# Designing a minibinder for a bacterial UPF0033 protein

The target is a UPF0033 domain-containing protein from a Bacillota bacterium.

Target sequence: MQHIVDARGRSCPEPVILTRQALNDKSIESLTVMVDAAVARENVARAILSATGKQAQINETAGGEWEISVKL

The starting design is a helical minibinder of 77 residues: SMERERLMKIVIEIYKKSKGLSSMDILFKIFDILDNNNLSASQKKEVIELFNDMFGGLDPEIYDLLIDIYESEEAAQ

In silico complex, binder last:
């Protein structure tokens, strides 16, 4: 199951917290986190690596928006 | 008790290793220490509660969000 977390409009540290909460569900096969700040992009990627040991893929979706995704 | 003493040592470790860090680096330090001390979700929550009671240094919104992480983890077990 693919899970999507929309963290756009959220300020530090909320995107990281939402990412960690989503990763508590061990049934998901992939996670995608949407952010709208470069700092959130970097911190969400850091949180995914820290929690899973896996490097997230980062795709810019619009000027100043990104999707951070990982296959679990 | 030995369990409480062990958790208190972890609380003190968080405090000592968090000095001089930015708010985000403190958060990641907390995750690192809790993840690497072989704690249950309930014990991680207790450590956060003890840390906040003893040192009072967590922003209330960050504290509530941290508690939510480990309550969610506990419910998933």
């Amino acid at each position: 199951m693919q899970h999507i977390v929309d963290a756009r409009g959220r300020s530090c540290p909320e995107p990281v917290i939402l990412t960690r909460q989503a990763l508590n569900d061990k049934s998901i096969e992939s996670l995608t986190v949407m952010v709208d700040a470069a700092v959130a992009r970097e911190n969400v990627a850091r949180a995914i690596l820290s929690a899973t040991g896996k490097q997230a893929q980062i795709n810019e979706t619009a000027g100043g928006e990104w999707e951070i995704s990982v296959k679990l | 008790s030995m369990e409480r003493e062990r958790l208190m040592k972890i609380v003190i470790e968080i405090y000592k290793k968090s000095k001089g860090l930015s708010s985000m680096d403190i958060l990641f330090k907390i995750f690192d220490i809790l993840d690497n001390n072989n704690l249950s979700a309930s014990q991680k929550k207790e450590v956060i509660e003890l840390f906040n009671d003893m040192f009072g240094g967590l922003d209330p919104e960050i504290y509530d969000l941290l508690i939510d992480i480990y309550e969610s983890e506990e419910a998933a077990q």

The site on the target combines a loop (Ser11, Cys12, Pro13) with a helical surface. There, nonpolar Val16, Ile17 and Ala47 lie among charged Glu14, Arg20 and Arg46 and polar Gln21, Asn24 and Asn43. The binder faces this site with its second and fourth helices.

All structures and binding effects here are predictions, and experiments might show something different. Each round changes the working design, meaning the best binder so far.

Round 1. Phe28, on binder helix 2, rests against the target's Val16, Asn43, Arg46 and Ala47. What happens when F28E swaps its ring for an acid? Result: predicted binding is much weaker, and the binder can no longer be placed reliably. Glutamate could in principle pair with Arg46, but that apparently cannot make up for losing a broad nonpolar surface. Phe28 stays.

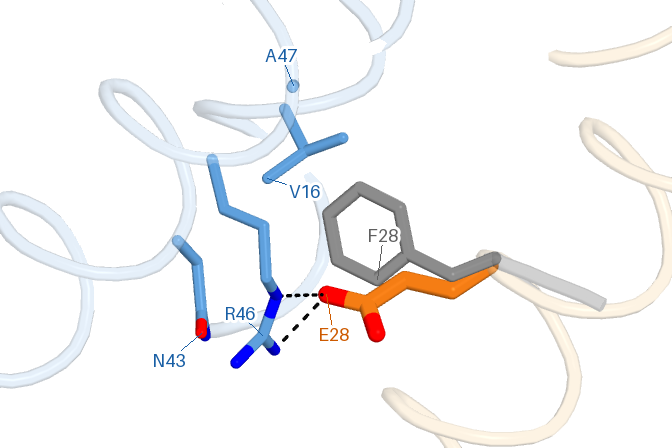
F28E, with the old side chain in gray, the new one in orange, and target residues Val16, Asn43, Arg46 and Ala47 in blue. Only one of the repeated predictions is pictured each time, with dashes for its possible hydrogen bonds; the text follows the consensus of the predictions, so the two can differ.

Round 2. Binder Met24, also on helix 2, touches the target's Cys12, Pro13 and Asn43. How does M24Q, a polar replacement of similar length, fare? Result: the variant is predicted to bind far more weakly and is dropped. No dependable binding position emerges, perhaps because burying an amide against this loop costs more than burying methionine.

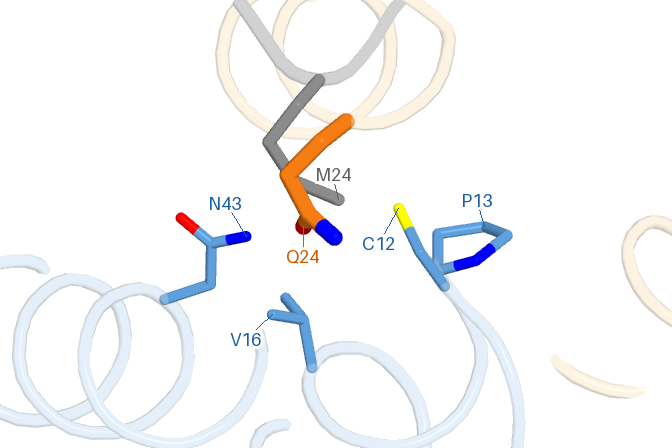
M24Q beside target Cys12, Pro13, Val16 and Asn43.

Round 3. Leu65, on binder helix 4, lies against target Ile17. What does shrinking it with L65S do? Result: predicted binding is much stronger, and L65S joins the working design. Serine still touches Ile17, while binder Phe31 gains contact with target Val16 and binder Ser72 hydrogen bonds to target Asn24. The smaller side chain may let the helices settle more comfortably on the site.

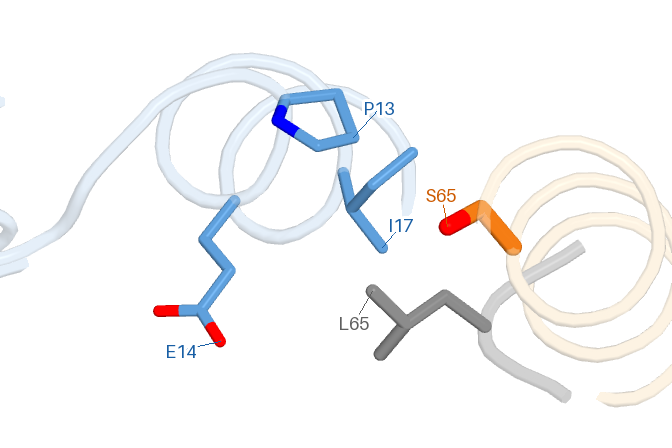
L65S beside target Pro13, Glu14 and Ile17.

Round 4. On binder helix 4, Asp68 only grazes target Gln21, while Ile69 contacts target Ile17 and Arg20 and makes a backbone hydrogen bond to Asn24. What comes of D68R/I69Y? Result: the design is predicted to bind more tightly, and both changes are kept. Arg68 forms a salt bridge with target Glu14. Tyr69 covers Ile17, Arg20 and Gln21 and hydrogen bonds to Arg20 and Asn24, although binder Ser72 loses its bond. The new charge pair, the larger ring or both could be responsible.

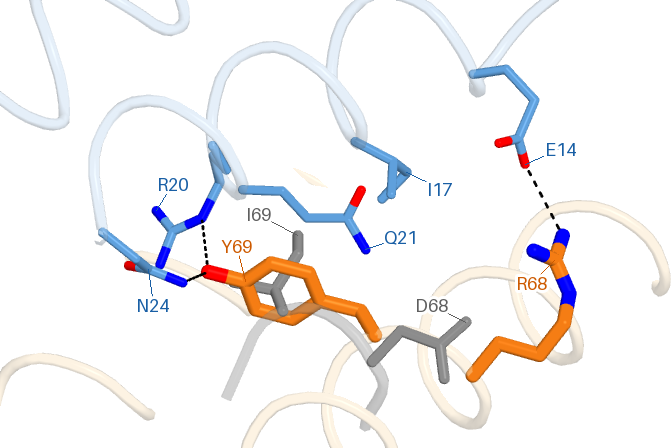
D68R/I69Y with target Glu14, Ile17, Arg20, Gln21 and Asn24.

Round 5. Binder Asp25, on helix 2, forms a salt bridge with target Arg46, and Tyr69 has the contacts just described. How does D25E/Y69I compare? Result: predicted binding is weaker, so neither change is kept. Glu25 preserves the salt bridge, whereas Ile69 lacks tyrosine's contact with Gln21 and hydrogen bond to Arg20. This suggests that tyrosine is useful, though the longer acid may also carry a cost.

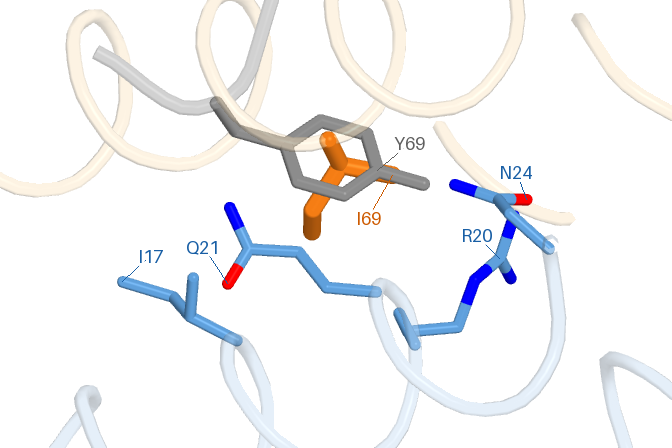
Y69I near target Ile17, Arg20, Gln21 and Asn24.

Round 6. Binder Phe31, on helix 2, leans on target Ile17 and Arg20, while Glu61, on helix 4, skims the target's Cys12 and Pro13. What is the effect of F31D/E61W? Result: much weaker predicted binding rules the pair out. The model finds no convincing complex. Placing a charge beside Ile17 is a plausible cause, but the bulky tryptophan could contribute.

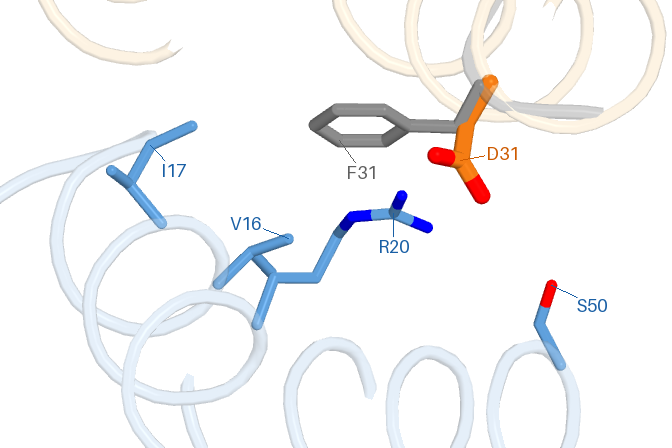
F31D laid onto the earlier design's pose, near target Val16, Ile17, Arg20 and Ser50.

Round 7. Binder Met24 now also reaches target Val16, Ser65 touches target Pro13 and Ile17 and hydrogen bonds to Glu14, and Tyr69 covers the patch around target Arg20. What follows from M24Q/S65E/Y69P? Result: the variant is predicted to bind much more weakly and is discarded. Its placement is uncertain. M24Q is already harmful alone, and in addition Glu65 may repel Glu14 and proline may distort helix 4.

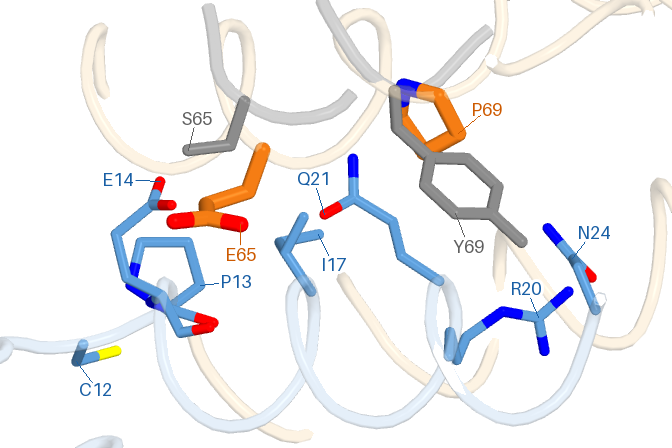
S65E/Y69P overlaid on the earlier design's pose, with target residues including Glu14, Ile17 and Arg20.

Round 8. Binder Met24 sits among target Cys12, Pro13, Val16 and Asn43. What if M24R puts a positive charge there? Result: predicted binding is far weaker, and methionine stays. Of those partners, arginine keeps only Asn43, and it comes close to target Arg46. Lost nonpolar contact and repulsion between like charges probably both count.

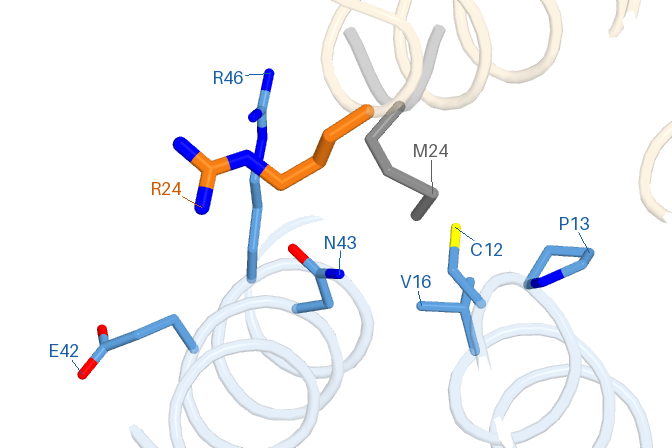
M24R among target Cys12, Pro13, Val16, Glu42, Asn43 and Arg46.

Round 9. How does a negative charge, M24E, compare with methionine against those same target residues? Result: this variant is predicted to bind more weakly than the working design and is set aside, though the loss is smaller than with arginine. Glutamate retains only the Cys12 contact. With neutral, positive and negative polar replacements all faring worse, the position seems to need nonpolar character.

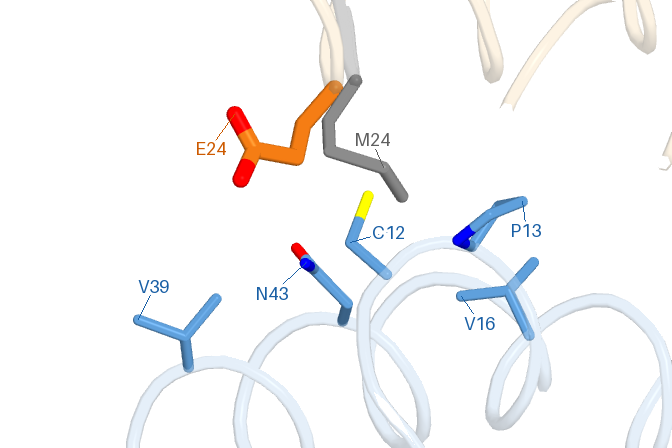
M24E among target Cys12, Pro13, Val16, Val39 and Asn43.

Round 10. Binder Leu27, on helix 2, lightly brushes target Pro13 and Val16, Phe31 meets target Ile17 and Arg20, and Glu61 sits at the edge of the target loop. What does L27Y/F31W/E61R do? Result: predicted binding is much weaker, and the set is rejected. No reliable arrangement appears, possibly because two enlarged side chains a helical turn apart crowd the interface.

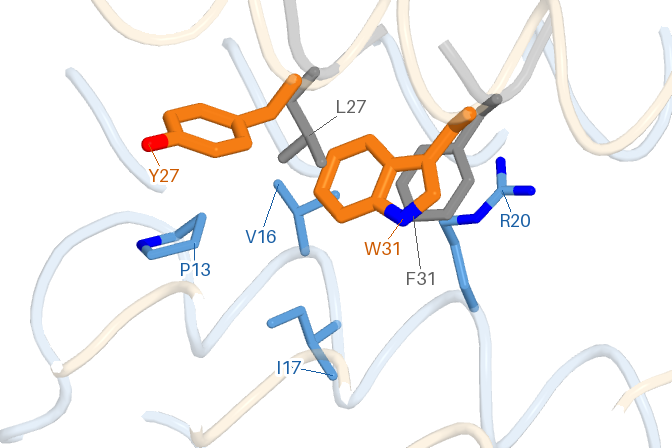
L27Y/F31W facing target Pro13, Val16, Ile17 and Arg20.

Round 11. Binder Leu27 has only glancing contacts, Phe28 lies on target Val16, Arg46 and Ala47, and Glu73, on helix 4, hydrogen bonds to target Asn24. How does L27F/F28L/E73R fare? Result: the binder is predicted to bind far more weakly, so the working design stands. The complex is poorly defined. A ring at position 27 may be no substitute for one at 28, though none of these changes is tested alone.

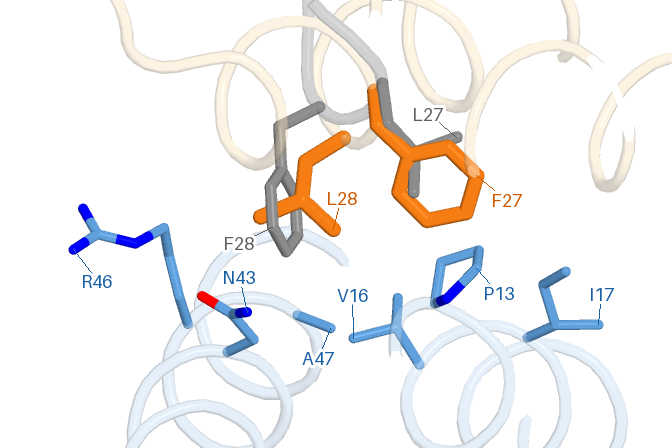
L27F/F28L with target Pro13, Val16, Ile17, Asn43, Arg46 and Ala47.

Round 12. Binder Asp35, on helix 2, forms a salt bridge with target Arg20, Glu61 skims the target loop, and Ser65 meets target Pro13, Glu14 and Ile17. What happens with D35A/E61R/S65A? Result: predicted binding is essentially unchanged, and the set is not adopted. Ala35 makes no lasting contact, Arg61 only grazes the loop, and Ala65 keeps just Ile17. The lost salt bridge and hydrogen bonds may be dispensable, or gains and losses may cancel.

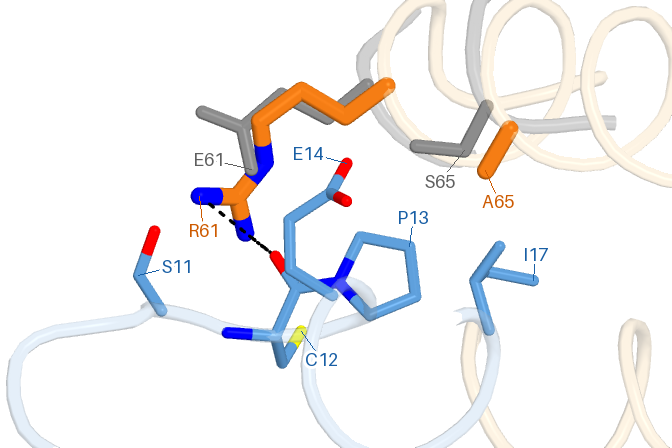
E61R/S65A near target Ser11, Cys12, Pro13, Glu14 and Ile17.

Round 13. Binder Asp25 and Phe28 both engage target Arg46, while Phe31 rests on target Ile17 and Arg20. What does D25Q/F28I/F31Y bring? Result: much weaker predicted binding, and nothing is carried forward. The binder has no trustworthy position on the target. The missing charge, the lost ring at 28 and the added hydroxyl at 31 are all possible causes.

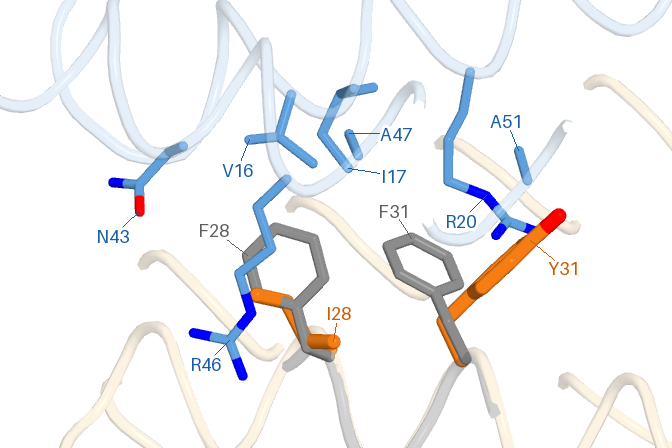
F28I/F31Y laid onto the earlier design's pose, with target residues including Val16, Ile17, Arg20 and Arg46.

Round 14. Binder Phe28 covers the patch around target Val16 and Ala47, Arg68 pairs with target Glu14, and Tyr69 spans target Ile17, Arg20 and Gln21. What is the effect of F28S/R68D/Y69I? Result: the variant is predicted to bind much more weakly and is dropped. The model cannot settle on a complex. The set undoes round 4, and serine probably leaves a gap where the Phe28 ring sits.

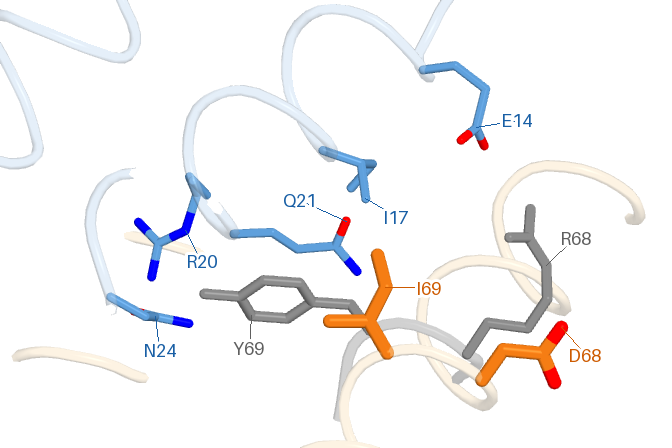
R68D/Y69I overlaid on the earlier design's pose, near target Glu14, Ile17, Arg20, Gln21 and Asn24.

Round 15. Lys44 and Phe55, on binder helix 3, have no persistent contact with the target, and Glu61 hardly reaches target Cys12 and Pro13. How does K44A/F55Y/E61R compare? Result: predicted binding is stronger, and all three changes enter the working design. Ala44 and Tyr55 stay off the interface, Arg61 only brushes target Ser11, Cys12 and Pro13, and binder Ser65 loses its Pro13 contact. These contacts do not explain the gain, and no single change can take the credit.

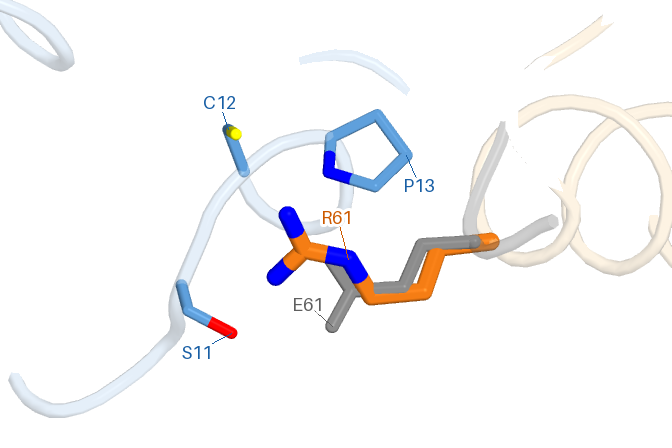
E61R beside target Ser11, Cys12 and Pro13.

Round 16. Binder Asp25 pairs with target Arg46, and Glu73 hydrogen bonds to target Asn24. What happens when D25Y/E73S replaces both acids? Result: predicted binding is far weaker, so both acids stay. Tyr25 lies against Arg46 without a salt bridge, and Ser73 scarcely reaches Asn24. The lost charge pair seems the likelier cause, since the Glu73 bond also disappears in round 12 with no net penalty.

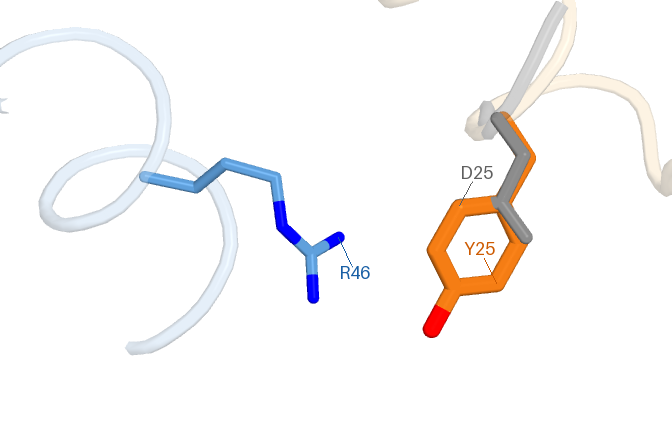
D25Y next to target Arg46.

Round 17. Binder Met24 nestles against target Cys12, Pro13, Val16 and Asn43, while Tyr69 and Glu73 both hydrogen bond to target Asn24. What comes of M24H/Y69D/E73R? Result: the design is predicted to bind far more weakly and is not kept. Its binding geometry is unresolved. Losing nonpolar surface at positions 24 and 69 would fit earlier rounds, though Arg73 may play a part.

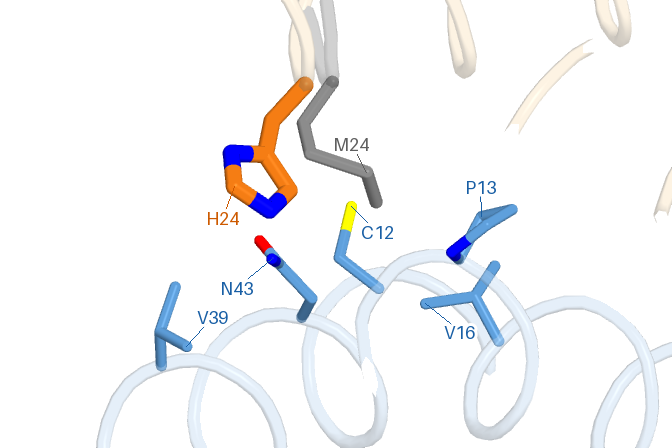
M24H among target Cys12, Pro13, Val16, Val39 and Asn43.

Round 18. Binder Phe28 contacts target Val16, Asn43, Arg46 and Ala47. How does an uncharged polar replacement, F28Q, fare? Result: predicted binding is much weaker, and phenylalanine remains. As with glutamate in round 1, no reliable complex appears, which suggests that the trouble lies in losing the nonpolar ring more than in adding a charge.

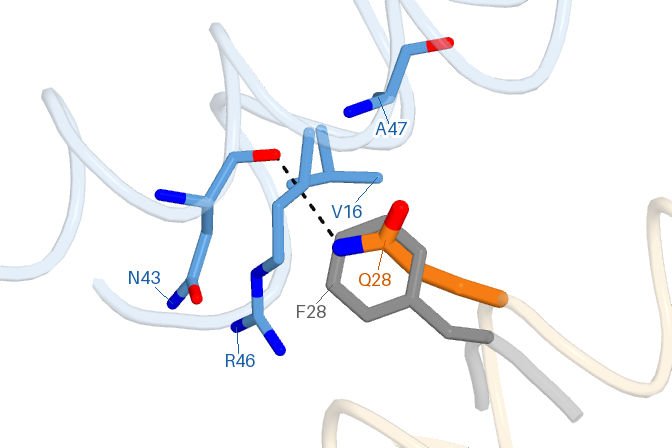
F28Q facing target Val16, Asn43, Arg46 and Ala47.

The best design overall comes from round 15 and carries K44A/F55Y/E61R/L65S/D68R/I69Y. It is predicted to bind much more tightly than the starting design, and its interface is modelled with confidence.

Final sequence: SMERERLMKIVIEIYKKSKGLSSMDILFKIFDILDNNNLSASQAKEVIELFNDMYGGLDPRIYDSLIRYYESEEAAQ

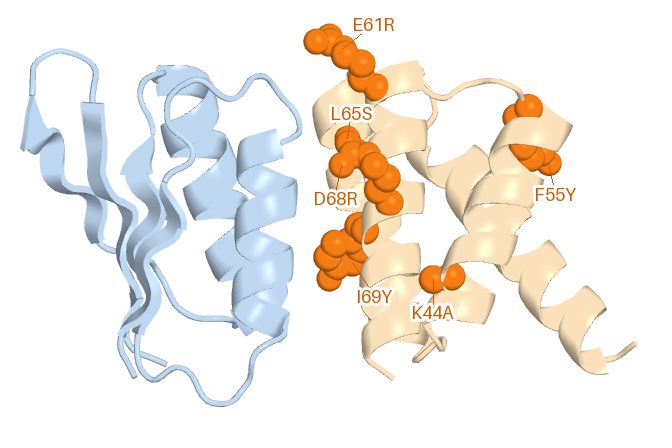
The final complex, with the target in pale blue, the binder in pale orange, and side chains that differ from the start as orange spheres.

Against this target, the predictions favor a nonpolar face on binder helix 2. The clearest evidence is for methionine at position 24, against the target's Cys12 and Pro13, and phenylalanine at 28, over the target's Val16 and Ala47. They also favor Phe31 against target Ile17 and Arg20, and an acid at 25 to pair with target Arg46, though those positions are tested only in combinations. The salt bridge from binder Asp35 appears less important.

On helix 4, the predictions prefer a small residue such as serine at 65, along with the pairing of arginine at 68, opposite target Glu14, and tyrosine at 69, across target Ile17, Arg20 and Gln21. K44A/F55Y/E61R helps as a set, for unclear reasons. Above all, the predictions argue against polar or charged side chains at 24 and 28, including a positive charge at 24 near target Arg46, and more tentatively against enlarging positions 27 and 31 together.